An arginine projected from a helix of the target, a DUF5915 domain-containing protein from Actinomycetes, with glutamates nearby in the same helix and another arginine in the preceding loop. An antibody Fv was modelled against this mixed-charge surface. The structures and binding outcomes described here were all computed, and no measured affinity supports them.

Target sequence: MASEAGATLALDLDLTPELRRAGLARDAIRLIQETRKNSGLEATDRIRLRYQPHREEAARALVEHRTLVADEVLATDCAEGTPTWPDAESFTDEPLGLTFGSAAHEVLAPGPERAPG

Starting Fv: VH: EVQLQESGPSLVKPSQTLSLTCSVTGDSVTNDHWSWIRKFPGNKLEYMGYIDDDGDTIYHPSLKSRISITRDTSKNQYYLQLNSVTTEDTATYYCASSVGSVWGAGTTVTVSS VL: DIVLTQSPATLSVTPGDSVSLSCRASQSLDDDLHWYQQKSHESPRLLIKYVDALASGIPSRFSGSGSGTDFTLSINSVETEDFGMYFCQQTDKDPRTFGGGTKLEIK

Here is the predicted structure of the unmutated complex.
Amino acid sequence: MASEAGATLALDLDLTPELRRAGLARDAIRLIQETRKNSGLEATDRIRLRYQPHREEAARALVEHRTLVADEVLATDCAEGTPTWPDAESFTDEPLGLTFGSAAHEVLAPGPERAPG
Amino acid sequence: EVQLQESGPSLVKPSQTLSLTCSVTGDSVTNDHWSWIRKFPGNKLEYMGYIDDDGDTIYHPSLKSRISITRDTSKNQYYLQLNSVTTEDTATYYCASSVGSVWGAGTTVTVSS
Amino acid sequence: DIVLTQSPATLSVTPGDSVSLSCRASQSLDDDLHWYQQKSHESPRLLIKYVDALASGIPSRFSGSGSGTDFTLSINSVETEDFGMYFCQQTDKDPRTFGGGTKLEIK
């Protein structure tokens, strides 16, 4: 079933713009998830996300697929723009045409810092 | 940072060809849709056409017999050529990207005898 | 060609007022509707892309809404730097087209 669907898409050879944009959205997810891991986040940690696409195709992809992106990367606050959070980490991927900044989802402090261990 | 700059003549005679250049810095001319847009006296905007990342072009149907948009990847420039101009082609011409809305400053072209 | 009809043609307001600018499309659009501001002697500036996505660096007093054929740009508490021309643009169908504009002026 999946291979036959894939074969049909291959017969539509030069990709629809919609298929290219879906691929770009999945590439953005993959990049953000790699950044989560490299920052030491656990798989279930939530983030706040700001993104700045600087190519039309990336901008359309993120608007069309923003719910998918937010859900897959566990972003509770996802919008276009520049992050204002003092702990935000930013990354630019030139091939994708995307800059994003993220921070762990801010929660109220549970009280004095707990002892390590 | 992406910047766009138009260059070309400010005065063109009727029946001649208008040729404009857009110089792109801070991004590759192959990485996005690159547009020509003009603003007529009276504040009316017309999207003339674009060249996409594959080098394919889309033109406004009213212009397609007279317009050509091309690019030179080695100079990182793209171009507008509009043949057989009339006084109705008098306008301010802009080059623009579509994302982030990077626009050149615009160049006013007058078509006059 | 998809015709975008903007109304009103001119809107006279006092700083601090909240306003809404209308853009109506001759055919139903997907989310490919964008808003620009153009002040005298300047290039257009993107405000809102894809109906409701605020462009980078644009103040949050600007917002967009709508679907189908009816779209709105809202400015909450107009500031003096907001006066100028506002254009909608569709990129859903070729040729891409602009609306005729709304002039926001001080009165």
């Amino acid at each position: 079933m999946a291979s036959e669907a894939g074969a049909t898409l291959a017969l539509d050879l030069d990709l629809t713009p919609e298929l290219r944009r879906a691929g770009l959205a999945r590439d953005a997810i993959r990049l953000i998830q790699e950044t989560r891991k490299n920052s030491g986040l656990e798989a279930t940690d939530r983030i706040r996300l700001r993104y700045q696409p600087h190519r039309e195709e990336a901008a359309r992809a993120l608007v069309e697929h923003r719910t998918l992106v937010a859900d897959e990367v566990l972003a509770t606050d996802c919008a276009e723009g520049t992050p204002t959070w003092p702990d935000a980490e930013s990354f630019t991927d030139e091939p994708l045409g995307l800059t994003f900044g993220s921070a762990a989802h801010e929660v109220l402090a549970p009280g004095p810092e707990r002892a390590p261990g | 940072e992406v910047q766009l700059q138009e260059s070309g003549p400010s005065l063109v005679k009727p029946s001649q060809t208008l040729s404009l250049t857009c110089s792109v810095t801070g991004d590759s001319v192959t990485n996005d849709h690159w547009s020509w847009i003009r603003k007529f006296p009276g504040n009316k905007l017309e999207y003339m056409g674009y060249i996409d990342d594959d080098g394919d072009t889309i033109y406004h149907p009213s212009l397609k017999s007279r317009i050509s948009i091309t690019r030179d990847t080695s100079k990182n420039q793209y171009y507008l050529q509009l043949n057989s101009v009339t006084t109705e082609d008098t306008a301010t011409y802009y080059c623009a990207s579509s994302v982030g809305s990077v626009w050149g400053a615009g160049t006013t072209v007058t078509v006059s005898s | 060609d998809i015709v975008l009809t903007q109304s009103p043609a001119t809107l006279s307001v006092t700083p601090g007022d909240s306003v809404s600018l209308s853009c109506r499309a001759s055919q139903s659009l997907d989310d490919d509707l964008h808003w620009y501001q153009q002040k005298s002697h300047e290039s257009p500036r993107l405000l809102i892309k894809y109906v409701d996505a605020l462009a980078s660096g644009i103040p949050s007093r600007f917002s967009g809404s709508g679907s189908g054929t009816d779209f709105t740009l809202s400015i909450n508490s107009v500031e003096t730097e907001d006066f100028g021309m506002y254009f909608c643009q569709q990129t859903d169908k070729d040729p891409r087209t602009f609306g005729g504009g709304t002039k926001l002026e001080i009165k």

Binder residues carry the prefix H: or L: for the heavy or light chain, numbered sequentially along each, and target residues carry none. Each variant was made from, and compared with, the best design so far, called the template. Initially the light chain faced the helical arginine R60, its neighbours A59 and V63, and the strand residue E80. The heavy chain lay against R55, and both chains reached E56.

The first swap, L:D32S, replaced a CDR-L1 aspartate that formed a salt bridge with R60. It was predicted to boost binding greatly and became the template. The serine hydrogen-bonded to R60, and L:D30 gained a backbone hydrogen bond to the same residue. A smaller side chain may have let this acidic loop settle more comfortably around the arginine.

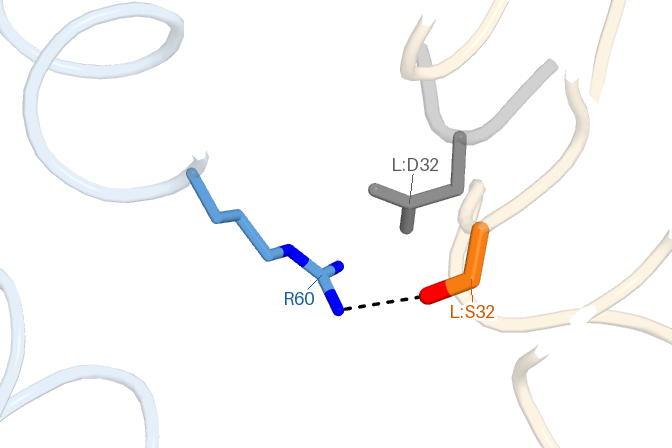
L:D32S is shown beside R60, with the old side chain in gray, the new one in orange and the target in blue. Throughout, dashed lines are the polar contacts of just the one model drawn; the text follows the consensus of the predictions, so the two can differ.

H:V99A/L:A53L altered a CDR-H3 valine that rested on R55 and E56 and a CDR-L2 alanine that rested on V63. The pair scored far below the template, and the Fv could not be placed with confidence. Lost packing at the valine or crowding at the alanine could each have been responsible.

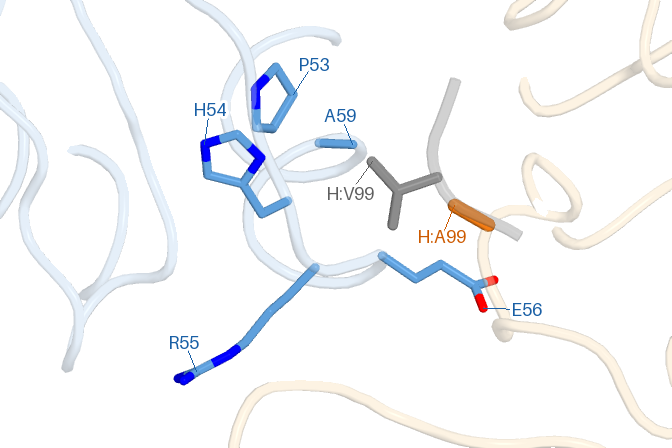
H:V99A is shown with P53, H54, R55, E56 and A59.

In L:D30A/L:S32N/L:A53D, the first two swaps replaced residues hydrogen-bonded to R60, of which L:D30 also formed a salt bridge, and the third replaced the alanine against V63. This was predicted to be severely damaging. No reliable complex emerged, plausibly because R60 lost an acidic partner while a charge was brought against a hydrophobic valine.

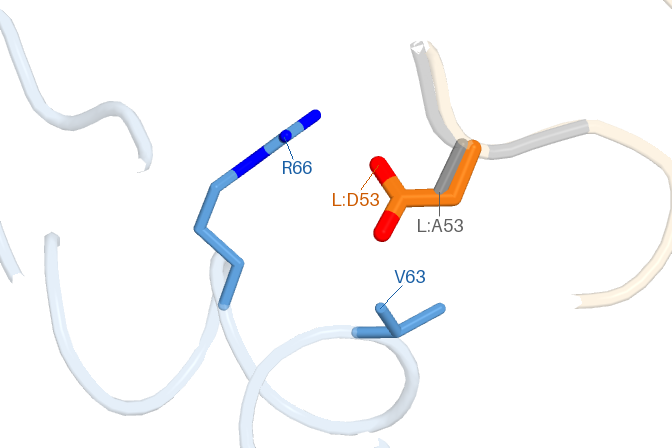
L:A53D is laid onto the template's pose near V63 and R66.

H:H33D/L:S32D/L:A53V changed a histidine lying against E56, the serine bonded to R60 and, again, the alanine on V63. Predicted binding fell steeply. With the binding mode uncertain, no single swap could be blamed, although every enlargement of L:A53 had now accompanied such a result, suggesting little room there.

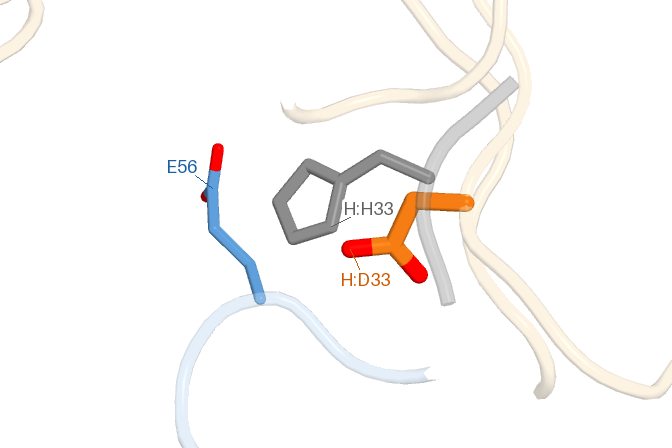
H:H33D is superimposed on the template's pose next to E56.

H:V99K exchanged only the valine packed on R55 and E56. It was expected to hurt badly, and the model found no dependable placement. Even with a glutamate nearby, a long charged side chain appeared to be a poor substitute for a compact hydrophobic one.

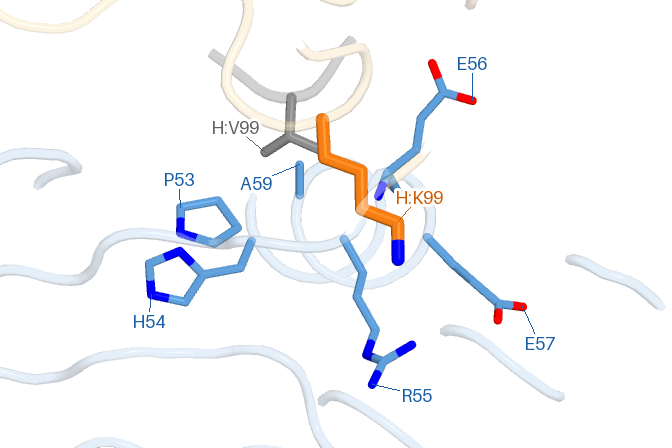
H:V99K is laid onto the template's pose among P53, H54, R55, E56, E57 and A59.

H:V99E/L:Y50W/L:S56G changed that valine together with a tyrosine lying across R60 and V63 and a serine that grazed E80 and G81. The variant scored far below the template and again lacked a credible pose. This was consistent with a need for the valine, though the bulkier tryptophan or the flexible glycine may have contributed.

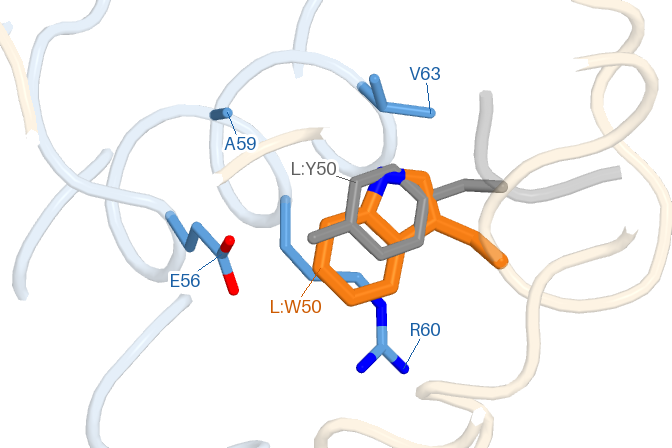
L:Y50W is shown with E56, A59, R60 and V63.

H:D27V/L:D31I/L:K49H replaced aspartates that only brushed H54 and R60, respectively, and a framework lysine salt-bridged to E80. The combination was predicted to be advantageous and was carried forward. L:I31 packed on R60 and E64, L:H49 hydrogen-bonded to E80, and L:Y50 gained contact with A59, while H:V27 had no lasting target contact and L:D30 lost its backbone hydrogen bond. Covering the aliphatic stems of charged side chains with isoleucine was a plausible benefit, but it was not tested alone.

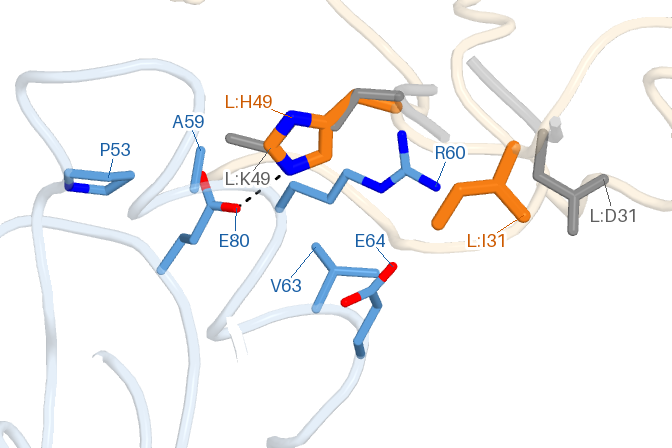
L:K49H and L:D31I are shown with P53, A59, R60, V63, E64 and E80.

H:N31R/H:H33D/L:S32D came next. In the template, the asparagine lightly touched H54 and E94, the histidine no longer held a steady contact, and the serine bonded to R60. The variant scored above the template and replaced it. H:R31 packed on and hydrogen-bonded to H54, and L:D32 packed on R60 and restored the salt bridge. These gains presumably outweighed any repulsion between H:D33 and the nearby E56. Both aspartate swaps had earlier scored poorly alongside L:A53V, and serine had once outscored L:D32, so their value seemed to depend on their surroundings.

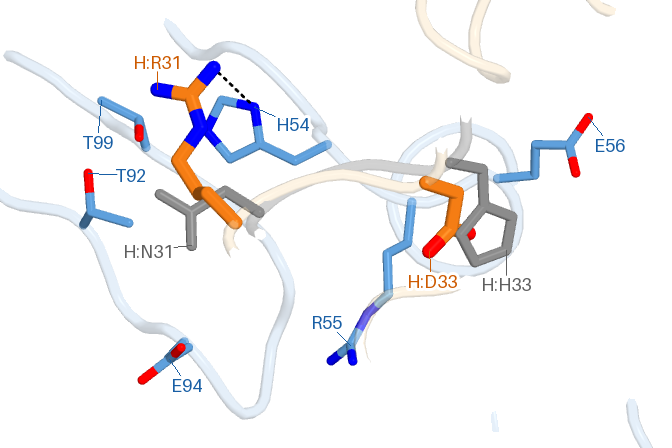
H:N31R and H:H33D are shown with H54, R55, E56, T92, E94 and T99.

L:H49K returned lysine to the position where histidine hydrogen-bonded to E80. The reversion was predicted to diminish binding. The salt bridge re-formed, but H:R31 and H:D32 lost their hold on H54, as though satisfying the lysine shifted the Fv at the heavy chain's expense.

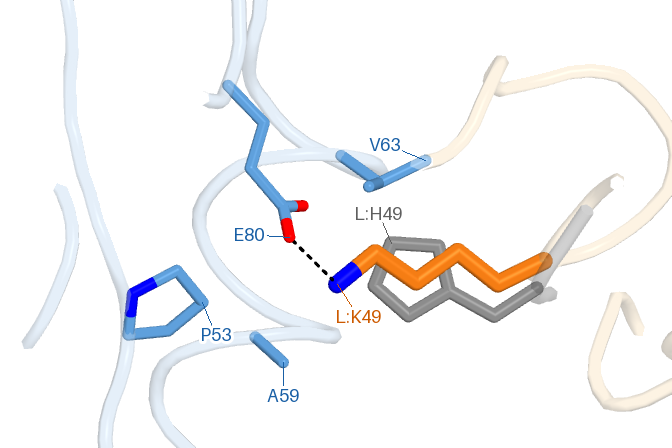
L:H49K is shown with P53, A59, V63 and E80.

H:S98T/L:H49R replaced a serine in marginal contact with E56 and the same histidine at E80. This pair was expected to help, and it became the template. H:T98 packed on E56, L:R49 formed a salt bridge with E80 while packing on it and on A59, and H:R31 gained contact with E94. Arginine seemed to offer packing that lysine had not, although the threonine may have shared the credit.

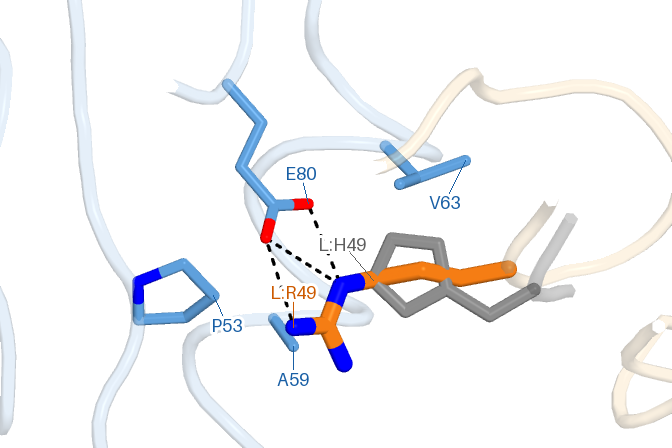
L:H49R is shown with P53, A59, V63 and E80.

H:R31I/H:T98D/L:I31L changed the arginine on H54 and E94, the threonine on E56 and the isoleucine on R60. A large loss of binding was predicted. H:I31 kept the packing without the hydrogen bond, H:D98 made no stable contact, L:L31 scarcely reached R60, and L:D32 came close to the like charge of E56. More acid around that glutamate and looser cover of R60 were both likely costs.

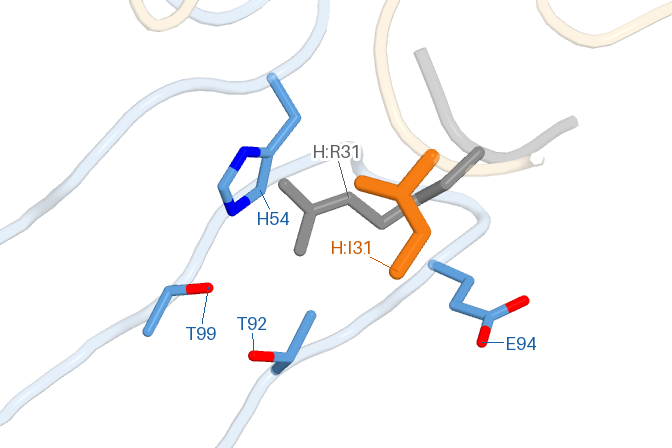
H:R31I is shown with H54, T92, E94 and T99.

H:D32E/L:R49Q lengthened an aspartate packed on H54 and replaced the arginine spanning A59 and E80. The variant scored far below the template. H:E32 hydrogen-bonded to H54, but L:Q49 only skimmed E80. H:R31 moved onto T92, giving up E94 and its bond to H54, and H:V99 lost contact with H54. Removal of the salt bridge and its packing probably loosened the wider interface.

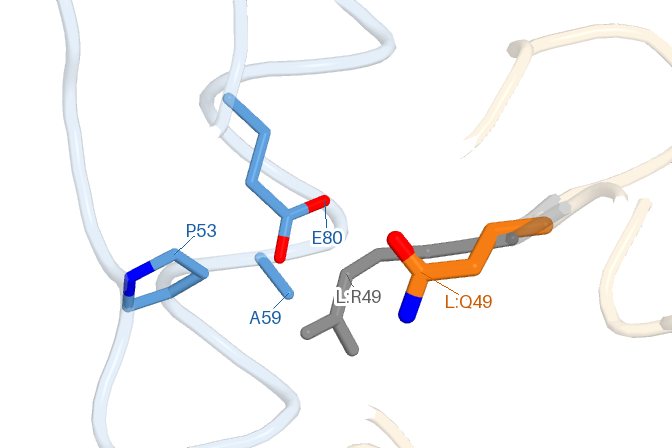
L:R49Q is shown with P53, A59 and E80.

H:D33A/L:R49K removed the aspartate close to E56 and put lysine in place of the arginine on A59 and E80. These swaps were predicted to be highly damaging. H:A33 had no steady target contact, and L:K49 kept the salt bridge without the packing. The hydrogen bonds from H:R31 to H54 and from L:Y50 to the E56 backbone also disappeared. As with the earlier lysine, charge alone seemed insufficient, though a role for H:D33 could not be excluded.

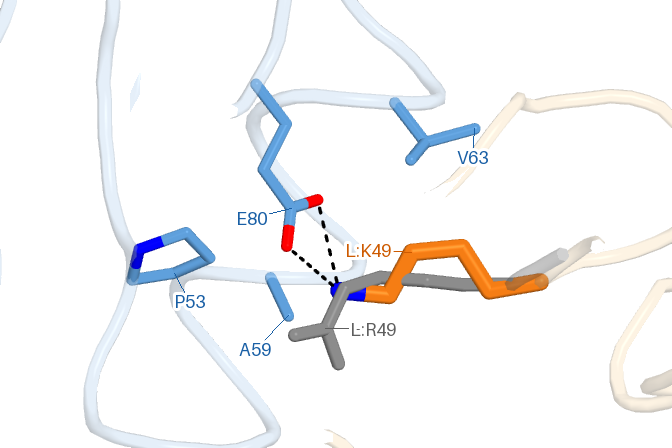
L:R49K is shown with P53, A59, V63 and E80.

L:R96N replaced the CDR-L3 arginine that formed a salt bridge with E56. It was expected to hurt binding. The asparagine did not engage the target, and the heavy chain rearranged: H:R31 traded its H54 hydrogen bond for a salt bridge with E94, H:D32 left H54, and H:V99 met P53. The new contacts apparently did not make up for leaving E56 without its positive partner.

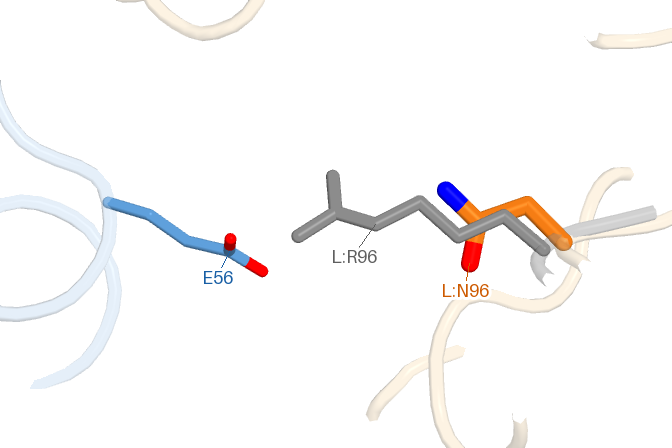
L:R96N is shown beside E56.

H:R31L/H:D32E/L:A55G altered the arginine on H54 and E94, the aspartate on H54 and an alanine at the fringe of E80. The set was predicted to be tolerated, with about the same outcome as the template, which was kept. H:L31 packed on H54, T92 and E94, H:E32 hydrogen-bonded to H54, H:D53 packed on R55, and L:G55 stayed peripheral. The glutamate may have taken over the arginine's bonding role, and its tolerance here pointed to L:R49Q as the likelier cause of the earlier loss.

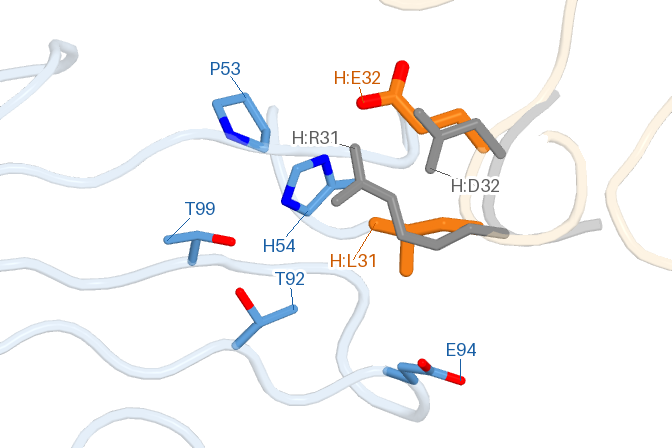
H:R31L and H:D32E are shown with P53, H54, T92, E94 and T99.

H:D32R/L:R49L again changed the aspartate against H54 and the arginine paired with E80. Predicted binding diminished. H:R32 packed on and hydrogen-bonded to H54 and formed a salt bridge with E94, while H:R31 lost H54 and L:L49 made only glancing contact with V63 and E80. The heavy chain thus largely exchanged one contact for another, which probably could not offset the loss at E80.

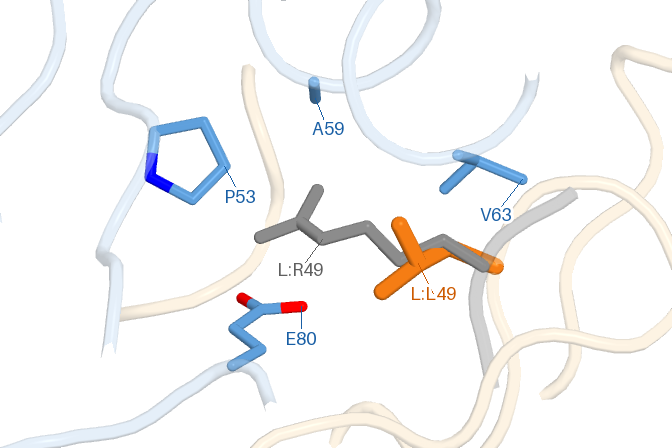
L:R49L is shown with P53, A59, V63 and E80.

H:R31K replaced the arginine that hydrogen-bonded to H54 and packed on both H54 and E94. It scored about level with the template and was not adopted. The lysine left H54 but packed on E94 and formed a salt bridge with it, apparently an even exchange.

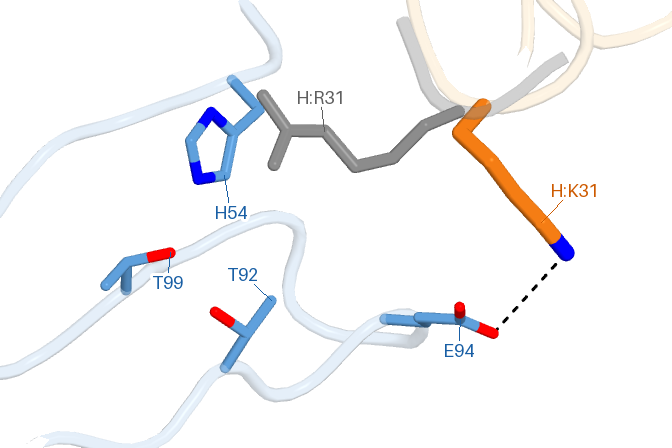
H:R31K is shown with H54, T92, E94 and T99.

The best design overall was therefore the template established by H:S98T/L:H49R. It scored far above the starting Fv and had a confidently predicted interface. Its net changes were H:D27V/H:N31R/H:H33D/H:S98T/L:D31I/L:K49R, with L:D32 having returned to its original identity.

Final Fv: VH: EVQLQESGPSLVKPSQTLSLTCSVTGVSVTRDDWSWIRKFPGNKLEYMGYIDDDGDTIYHPSLKSRISITRDTSKNQYYLQLNSVTTEDTATYYCASTVGSVWGAGTTVTVSS VL: DIVLTQSPATLSVTPGDSVSLSCRASQSLDIDLHWYQQKSHESPRLLIRYVDALASGIPSRFSGSGSGTDFTLSINSVETEDFGMYFCQQTDKDPRTFGGGTKLEIK

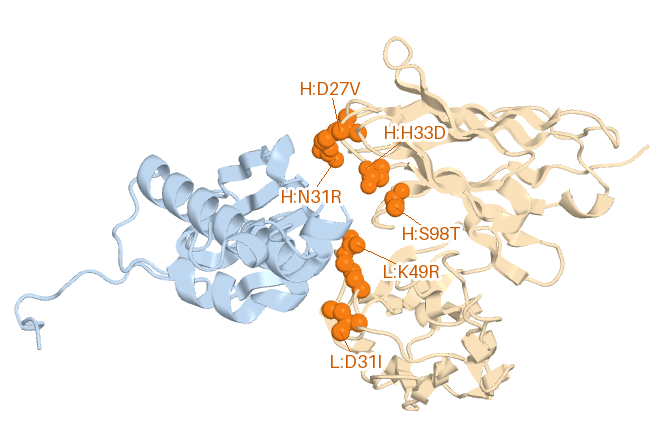
The whole final complex is shown with the target in pale blue, the binder in pale orange and the side chains that differ from the start as orange spheres.

Overall, the predictions favored a binder that combined charge pairing with close packing. E80 was best served by arginine at L:49, which also covered A59, and E56 by the positive charge of L:R96. A compact hydrophobic H:V99 lay across H54, R55 and E56, supported by H:T98 on E56 and by the salt bridge from H:D53 to R55. R60 was held by the acidic L:D30 and L:D32 and covered by L:I31 and L:Y50, with the tyrosine and the small L:A53 also meeting V63. The edge at H54 and E94 was more permissive, accepting arginine or lysine at H:31, or leucine in a variant with glutamate beside it. The clearest things to avoid, according to the predictions, were lysine at H:99 or L:49 and loss of the charge at L:96. Other replacements of H:V99, enlargement of L:A53, an acid at H:98, and glutamine or leucine at L:49 were also disfavored, although these were seen only in combination with other swaps.